The target is a hemoglobin-like flavoprotein from Sinimarinibacterium flocculans.

Target sequence: MNAEQIRLVRETWKLILPMRAAVAELFYSKLFELEPRLRPLFKSDLERQGEKLIAMLDAAVRGLDHPHVLGPALKDLGQRHVRYGASENDYGTVAVSLLWTLEQSLGAAFTVDARRAWTEAYATIVAMMHSR

Starting nanobody (numbered sequentially along the chain, as is the target): EVQLLESGGGLVQPGGSLRLSCAASGRTFSILTMAWFRQAPGKERELVSEIGLAGRADYADSVKGRFTISRDNSKNTLYLQMNSLKPEDTAVYYCNALGVEGLIAVEYWGQGTLVTVSS

Predicted structure:
């Protein structure tokens, strides 16, 4: 990711934060629509899971240009995701749900450049979860 | 891996219409964003239109109001309805998809379909 893409992700993320609870709910609703078999893997309260998701994304977005600072924490999350039975193919379904949710939530603020920046951000975040 | 195949190009008179299609095959569940690009002879490839997963479309100013992008996620097919065609629209049109493959972002390109707008 270049510096402009990181800036776009951070700016659009700031628009998401005030509505984070609704965004998290929308994300899980779309995720389970796309892949109903994932619902049992998220056995805890979805509100609590949504709070954890938002906190993880906030940390990851803040660390996009400093992967050495946040890599260990994100790597641990990635290992727990695999331990819960999610496959690497499930990252594609997660990416679809996330990008769809951002499009719905941001409307006109989700420009062509912002969509492409968030696609790269997702790939960077997932790579940090699996780095050593 | 994703493969993209364009169709629907051809020769058309000014003011005419064409509908382009792009069939995606392979691991299509990982496709996030689809787009049409075009390249006229001697020019750089330019974005014509892009469409997101929820159907939000964006257009280059030069085609706004004349072109309509759409996608059918169930058939993994991208369309471009081109109306009121002008000689300036003459180009090779490329299907583009942005997606994820494992842990990396991947950009996929079709081989292109020629559109010629000529009297």
């Amino acid at each position: 990711m270049n510096a402009e893409q990181i800036r776009l992700v951070r700016e659009t993320w700031k628009l998401i934060l005030p509505m984070r609870a609704a965004v998290a709910e929308l994300f899980y609703s779309k995720l389970f629509e796309l892949e109903p078999r994932l619902r049992p893997l998220f056995k805890s309260d979805l509100e609590r899971q949504g709070e954890k998701l938002i906190a993880m994304l906030d940390a990851a977005v803040r660390g996009l240009d400093h992967p050495h600072v946040l890599g260990p924490a994100l790597k641990d999350l990635g290992q727990r995701h695999v331990r819960y039975g999610a496959s690497e193919n499930d990252y594609g379904t997660v990416a679809v749900s996330l990008l769809w949710t951002l499009e719905q939530s941001l409307g006109a603020a989700f420009t062509v450049d912002a969509r492409r920046a968030w696609t790269e951000a997702y790939a960077t975040i997932v790579a940090m979860m699996h780095s050593r | 891996e994703v493969q993209l195949l364009e169709s629907g190009g051809g020769l058309v008179q000014p003011g005419g219409s064409l509908r382009l299609s792009c069939a995606a095959s392979g691991r299509t569940f990982s496709i996030l964003t689809m787009a049409w690009f075009r390249q006229a002879p001697g020019k750089e490839r330019e974005l014509v239109s892009e469409i997101g997963l929820a159907g939000r479309a964006d257009y280059a100013d030069s085609v706004k109001g004349r072109f309509t992008i759409s996608r059918d996620n169930s058939k993994n097919t991208l369309y471009l309805q081109m109306n009121s065609l002008k000689p300036e629209d003459t180009a090779v049109y490329y299907c583009n998809a942005l997606g994820v493959e494992g842990l990396i972002a991947v950009e996929y390109w079709g081989q292109g379909t020629l559109v010629t707008v000529s009297s």

All structures here are predicted, and every effect on binding is computed from them rather than measured.

## Candidate 1: R56D/L98R/L103F

The complex formed by the target and the binder bearing R56D/L98R/L103F is likely looser than with the starting design. In the starting design, the binder's CDR2 residue R56 lies against target E103, G107 and A108, with hydrogen bonds to E103 and the G107 backbone. In CDR3, L98 rests on target R116 and T119, and L103 on target V126 and H130.

The variant cannot be placed on the target reliably, so its contacts are unknown. Charge repulsion is plausible, since D56 would sit near target E103 and R98 near target R116, but no single swap can be blamed. The starting design stays.

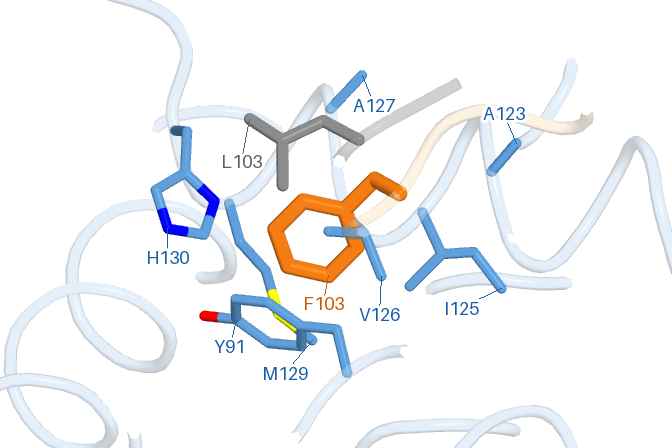
L103F near target V126, A127 and H130, with the variant overlaid on the earlier pose (old side chain gray, new one orange, target residues blue). Here and below, any dashes link polar atoms that lie close in one sampled model; the discussion ignores those that don't recur across predictions.

## Candidate 2: S30R/I31E/I104R

Under S30R/I31E/I104R, the predicted affinity of this binder rises sharply. In CDR1, S30 has no consistent partner, and R30 only grazes target L34. I31 brushes target V96, while E31 settles against it. In CDR3, position 104 has only slight contact with target A123, before and after.

Other residues shift too. Binder T33 now meets target R115 and binder A105 meets target T119, while binder F29 leaves target N89 and binder L32 leaves target A95 and V96. The gain may come from a reseating of the loops, though it cannot be assigned to one swap. All three are carried forward in what is now the best design so far.

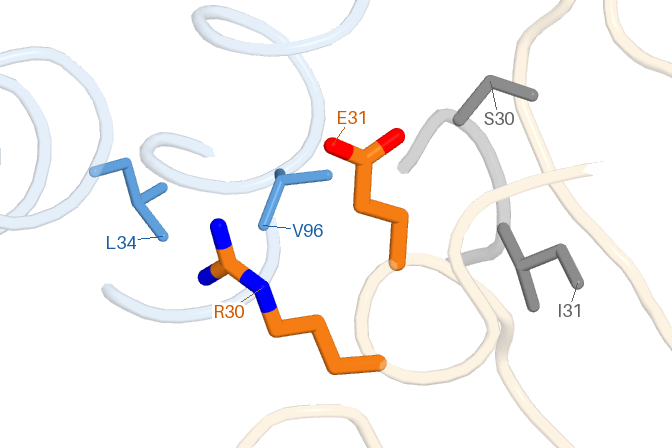
I31E and S30R, with target V96 and L34.

## Candidate 3: R56H

By the model's reckoning, the R56H variant is a weaker binder than the best design so far. Histidine keeps the backbone hydrogen bond and the packing with target E103, but loses arginine's contact with the target loop residues G107 and A108. Its shorter reach may be the cause, along with the loss of a positive charge beside E103. R56 stays.

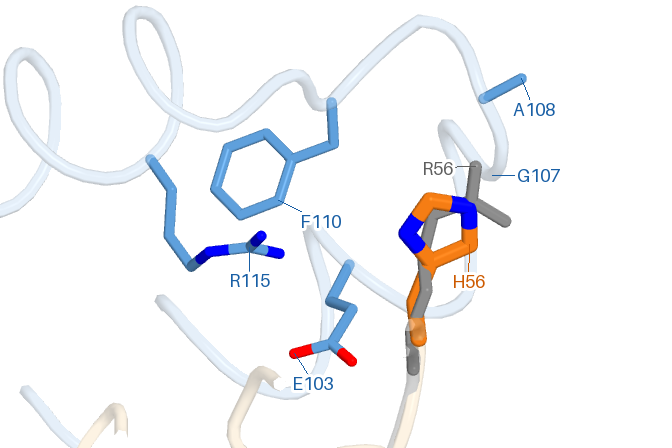
R56H, with target E103, G107, A108 and R115.

## Candidate 4: A54S

Grafting A54S onto the best design so far greatly loosens its predicted grip on the target. The binder's A54, in CDR2, nestles against target W100, E103 and Q104, and its backbone hydrogen-bonds to E103. With serine, the model finds no dependable binding arrangement. The swap adds only a hydroxyl, which suggests that this spot is sensitive to extra size or polarity. A54 stays.

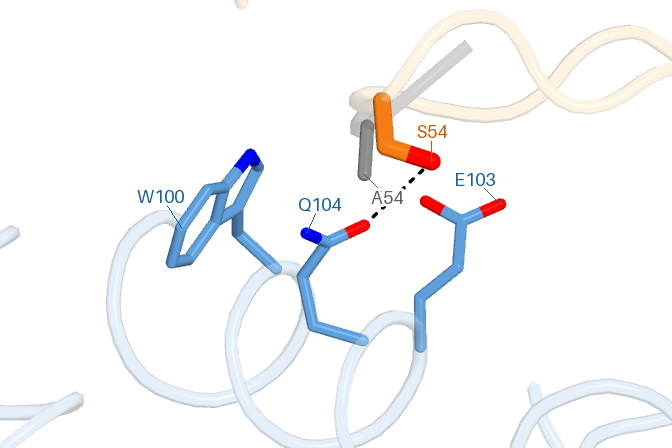
A54S, with target W100, E103 and Q104.

## Candidate 5: G52Y

With G52Y, predicted binding comes out far weaker than for the best design so far. The binder's G52, in CDR2, lies just within reach of target E103 and R115, and the tyrosine variant yields no trustworthy complex. A large ring probably cannot fit where there was no side chain, and it may also distort the loop that follows. The swap is dropped.

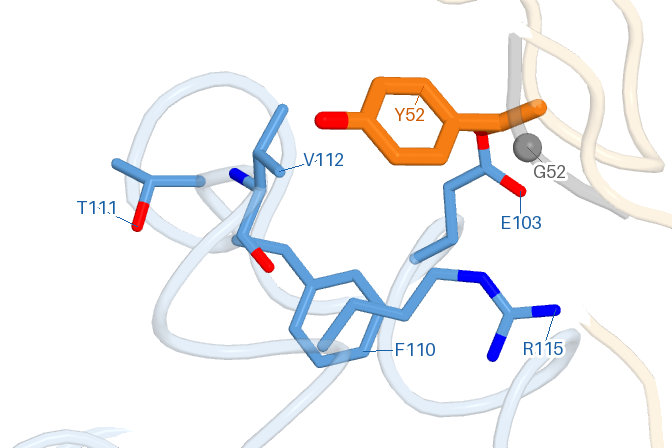
G52Y, with target E103, V112 and R115.

## Candidate 6: A105T

Following A105T, the modelled complex shows essentially unchanged binding. The binder's A105, in CDR3, touches target T119 and E120, whereas threonine touches only E120. The position seems to tolerate a slightly larger, polar side chain, and its contact with T119 appears dispensable. A105 is retained.

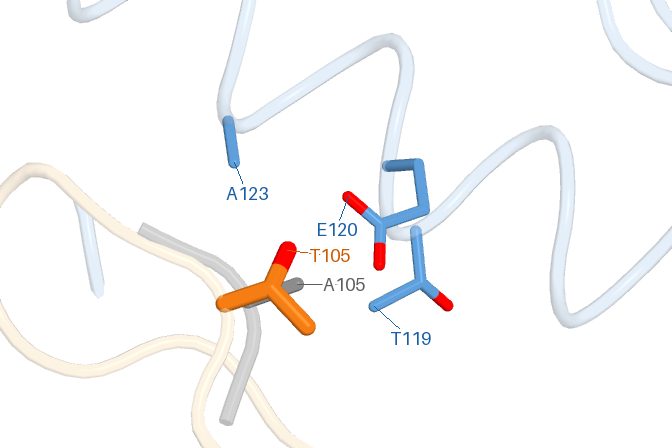
A105T, with target T119, E120 and A123.

## Candidate 7: A35V

The complex with the binder bearing A35V is likely much looser than with the best design so far. A35, at the end of CDR1, only skims target R116, and valine makes no consistent contact with the target.

The larger changes are nearby. Binder E50 loses its salt bridge to target R116, and binder D58 loses both its salt bridge to target R115 and its packing on target V112. The branched side chain may disturb the surface that presents these acids to the arginines. A35 stays.

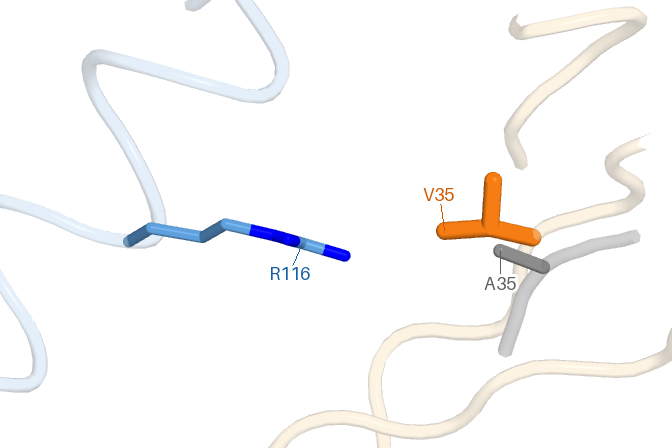
A35V, with target R116.

## Candidate 8: R30T/A54T/D58K

Under R30T/A54T/D58K, the computed affinity falls steeply. Before the swaps, binder R30 grazes target L34, binder A54 fits against target W100, E103 and Q104, and binder D58 lies on target V112 while pairing with R115. Afterward, the binder's placement is too uncertain to read contacts from.

Lysine at 58 would replace an attraction to R115 with a repulsion, and threonine adds bulk and a hydroxyl where serine already fares poorly. Either could matter, but the three swaps are not separated here. None is kept.

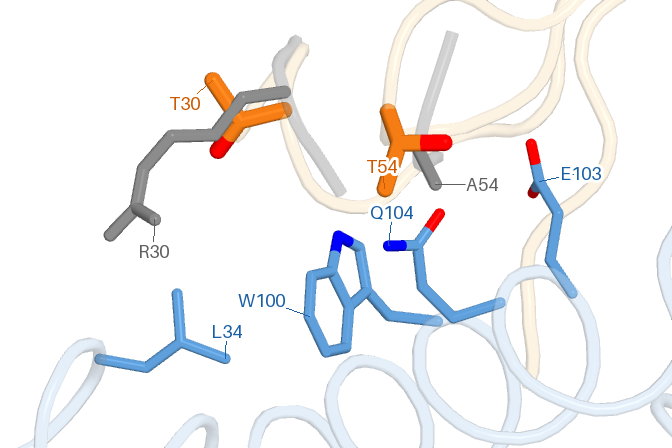
A54T and R30T near target W100, E103, Q104 and L34, with the variant overlaid on the earlier pose.

## Candidate 9: E107D

The model rates the E107D variant a weaker binder than the best design so far. Both acids form a salt bridge from CDR3 to target R116, but with aspartate, binder V100 loses its packing on target Y122. Being one methylene shorter, aspartate may pull the loop out of position to maintain the bridge. E107 stays.

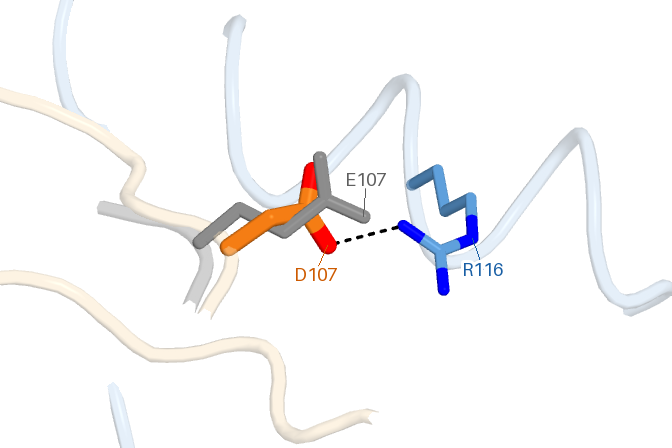
E107D, with target R116.

## Candidate 10: L103Y

Adding L103Y to the best design so far improves its predicted grip on the target. At this stage, the binder's L103 touches only target V126. Tyrosine keeps that contact and extends along the helix to target A127 and H130. Its longer, polar-tipped side chain plausibly suits a patch that combines small hydrophobic residues with a histidine. L103Y is carried forward.

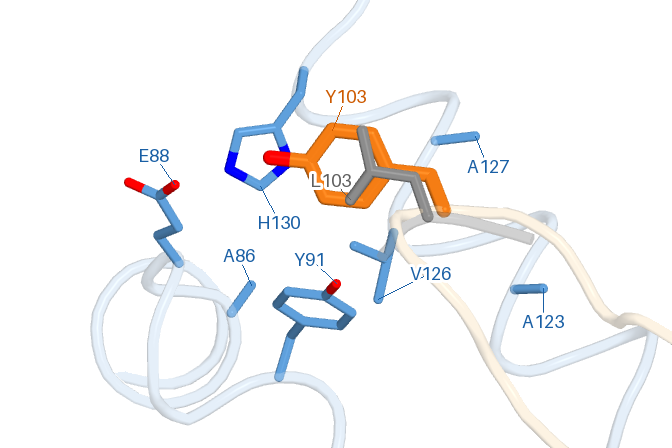
L103Y, with target Y91, V126, A127 and H130.

## Candidate 11: T33E

With T33E, computed binding comes out weaker than for the best design so far. The binder's T33, in CDR1, rests against target R115. Glutamate keeps that contact and adds a salt bridge to R115 and a hydrogen bond to target T119.

These contacts do not explain the loss. One possibility is that R115, already paired with binder E50 and D58, gains too little from another acid to repay the cost of burying its charge. T33 stays.

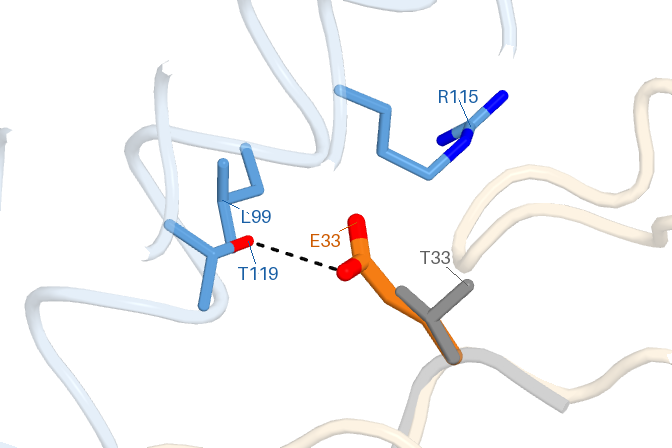
T33E, with target L99, R115 and T119.

## Candidate 12: A54S

Following A54S, now on the design carrying Y103, the predicted complex shows impaired binding. This time the contacts can be read. Serine keeps alanine's packing on target W100 and E103 and its backbone bond to E103. It adds hydrogen bonds to target E103 and Q104, but no longer packs on Q104.

Its neighbors pay a price. Binder L53 leaves target W100, binder G55 and R56 lose their backbone hydrogen bonds to target E103, and R56 comes close to the like-charged target R115. The hydroxyl seems to win its own bonds by displacing CDR2. A54 again stays.

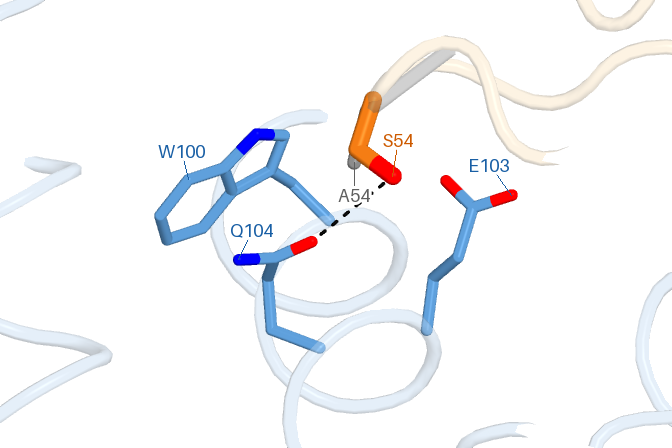
A54S, with target W100, E103 and Q104.

## Candidate 13: Y103E

The complex with the binder bearing Y103E is likely about as tight as with the best design so far. Glutamate covers target V126, A127 and H130 just as tyrosine does, and adds a hydrogen bond to H130. An aromatic ring therefore seems unnecessary, and what counts may be reach across this patch with a polar end. Y103 is retained.

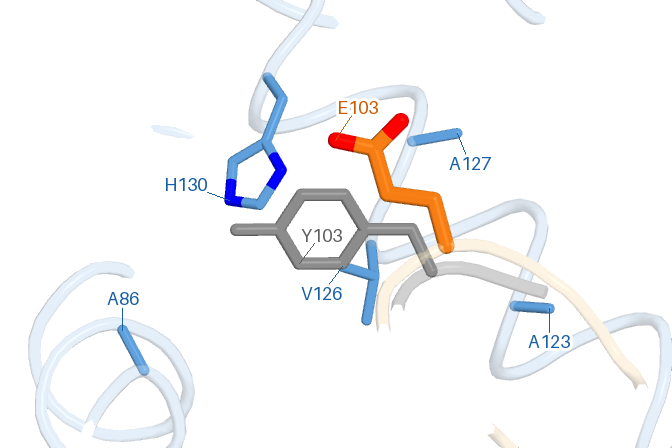
Y103E, with target V126, A127 and H130.

## Candidate 14: A54K/R56F/V100Y

Under A54K/R56F/V100Y, the modelled affinity drops markedly. In CDR2, K54 keeps alanine's contacts with target W100 and E103, and trades packing on target Q104 for a hydrogen bond. F56 keeps arginine's contacts with target E103 and G107, though without the charge. In CDR3, Y100 keeps valine's contacts with target A95 and Y122, and adds packing and a hydrogen bond to the backbone at target T119. Binder A105 loses touch with target T119 and E120.

The contacts do not account for so large a drop. Earlier single swaps cast suspicion on positions 54 and 56, but the effect of V100Y alone is unknown. None is kept.

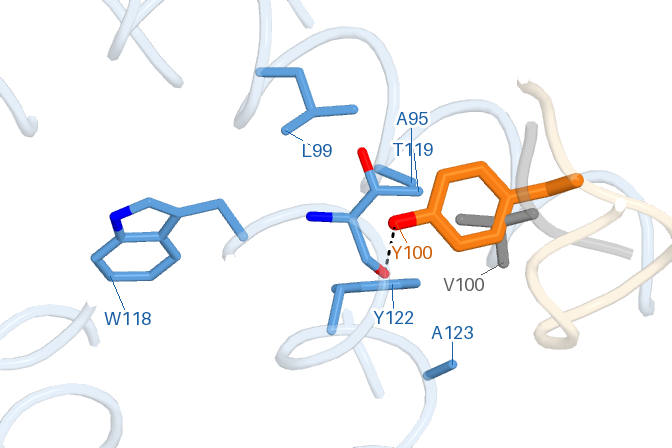
V100Y, with target A95, T119 and Y122.

## Candidate 15: L98Y

By the model's reckoning, the L98Y variant is a stronger binder than the best design so far. Like leucine, tyrosine at this CDR3 position lies on target R116 and T119. Its flat ring may fit better against the arginine.

The rest of the loop adjusts. Binder Y103 gains target E88 and Y91 while giving up A127, and binder A105 leaves target T119 and E120. The benefit could come from the ring itself or from this repositioning. L98Y is carried forward.

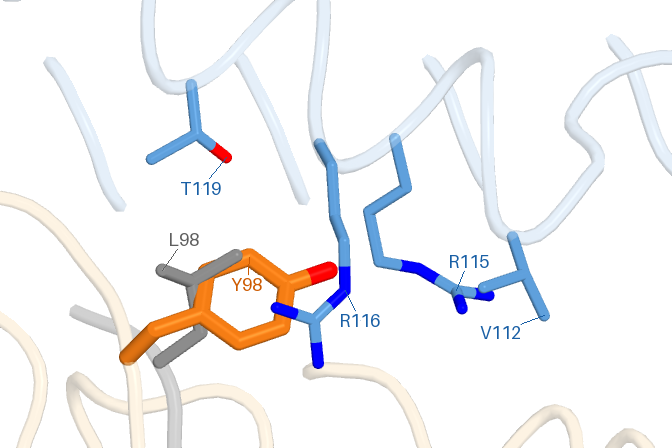
L98Y, with target V112, R115, R116 and T119.

## The resulting design

The best design overall carries S30R/I31E/L98Y/L103Y/I104R. It is predicted to bind far better than the starting nanobody, and its interface is modelled with confidence.

Final sequence: EVQLLESGGGLVQPGGSLRLSCAASGRTFRELTMAWFRQAPGKERELVSEIGLAGRADYADSVKGRFTISRDNSKNTLYLQMNSLKPEDTAVYYCNAYGVEGYRAVEYWGQGTLVTVSS

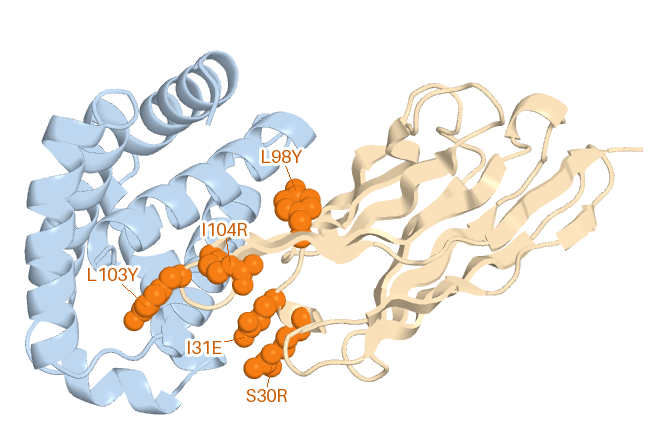
The whole final complex, with the target pale blue, the binder pale orange and the side chains that differ from the start as orange spheres.

## What the predictions favor

The predictions favor a binder that engages target R115 and R116 with well-placed acids. Binder E50 pairs with both, D58 with R115 and E107 with R116. Binder N96 adds a hydrogen bond to R116, and framework L47 covers the adjacent target V112. Glutamate is preferred over aspartate at 107, and an extra acid at 33 is disfavored.

Around target E103, they favor an undisturbed CDR2, with backbone hydrogen bonds from binder positions 53 to 56. L53 supplies a hydrophobic side chain for target V96, L99 and W100, and R56 has the length to reach target G107 and A108. Glycine at 52 and alanine at 54 and 35 are best left small.

In CDR3, they favor tyrosine at binder position 98 against target R116 and T119, and a polar-ended side chain at 103, tyrosine or glutamate, that reaches target V126 and H130. Binder V100 covers target A95 and Y122, and position 105 accepts alanine or threonine. R30, E31 and R104 are supported only as a set.

The main thing to avoid is adding bulk or polar groups where the fit is already close. Serine at 54 and glutamate at 33 each make new bonds to the target, yet both lower the predicted affinity.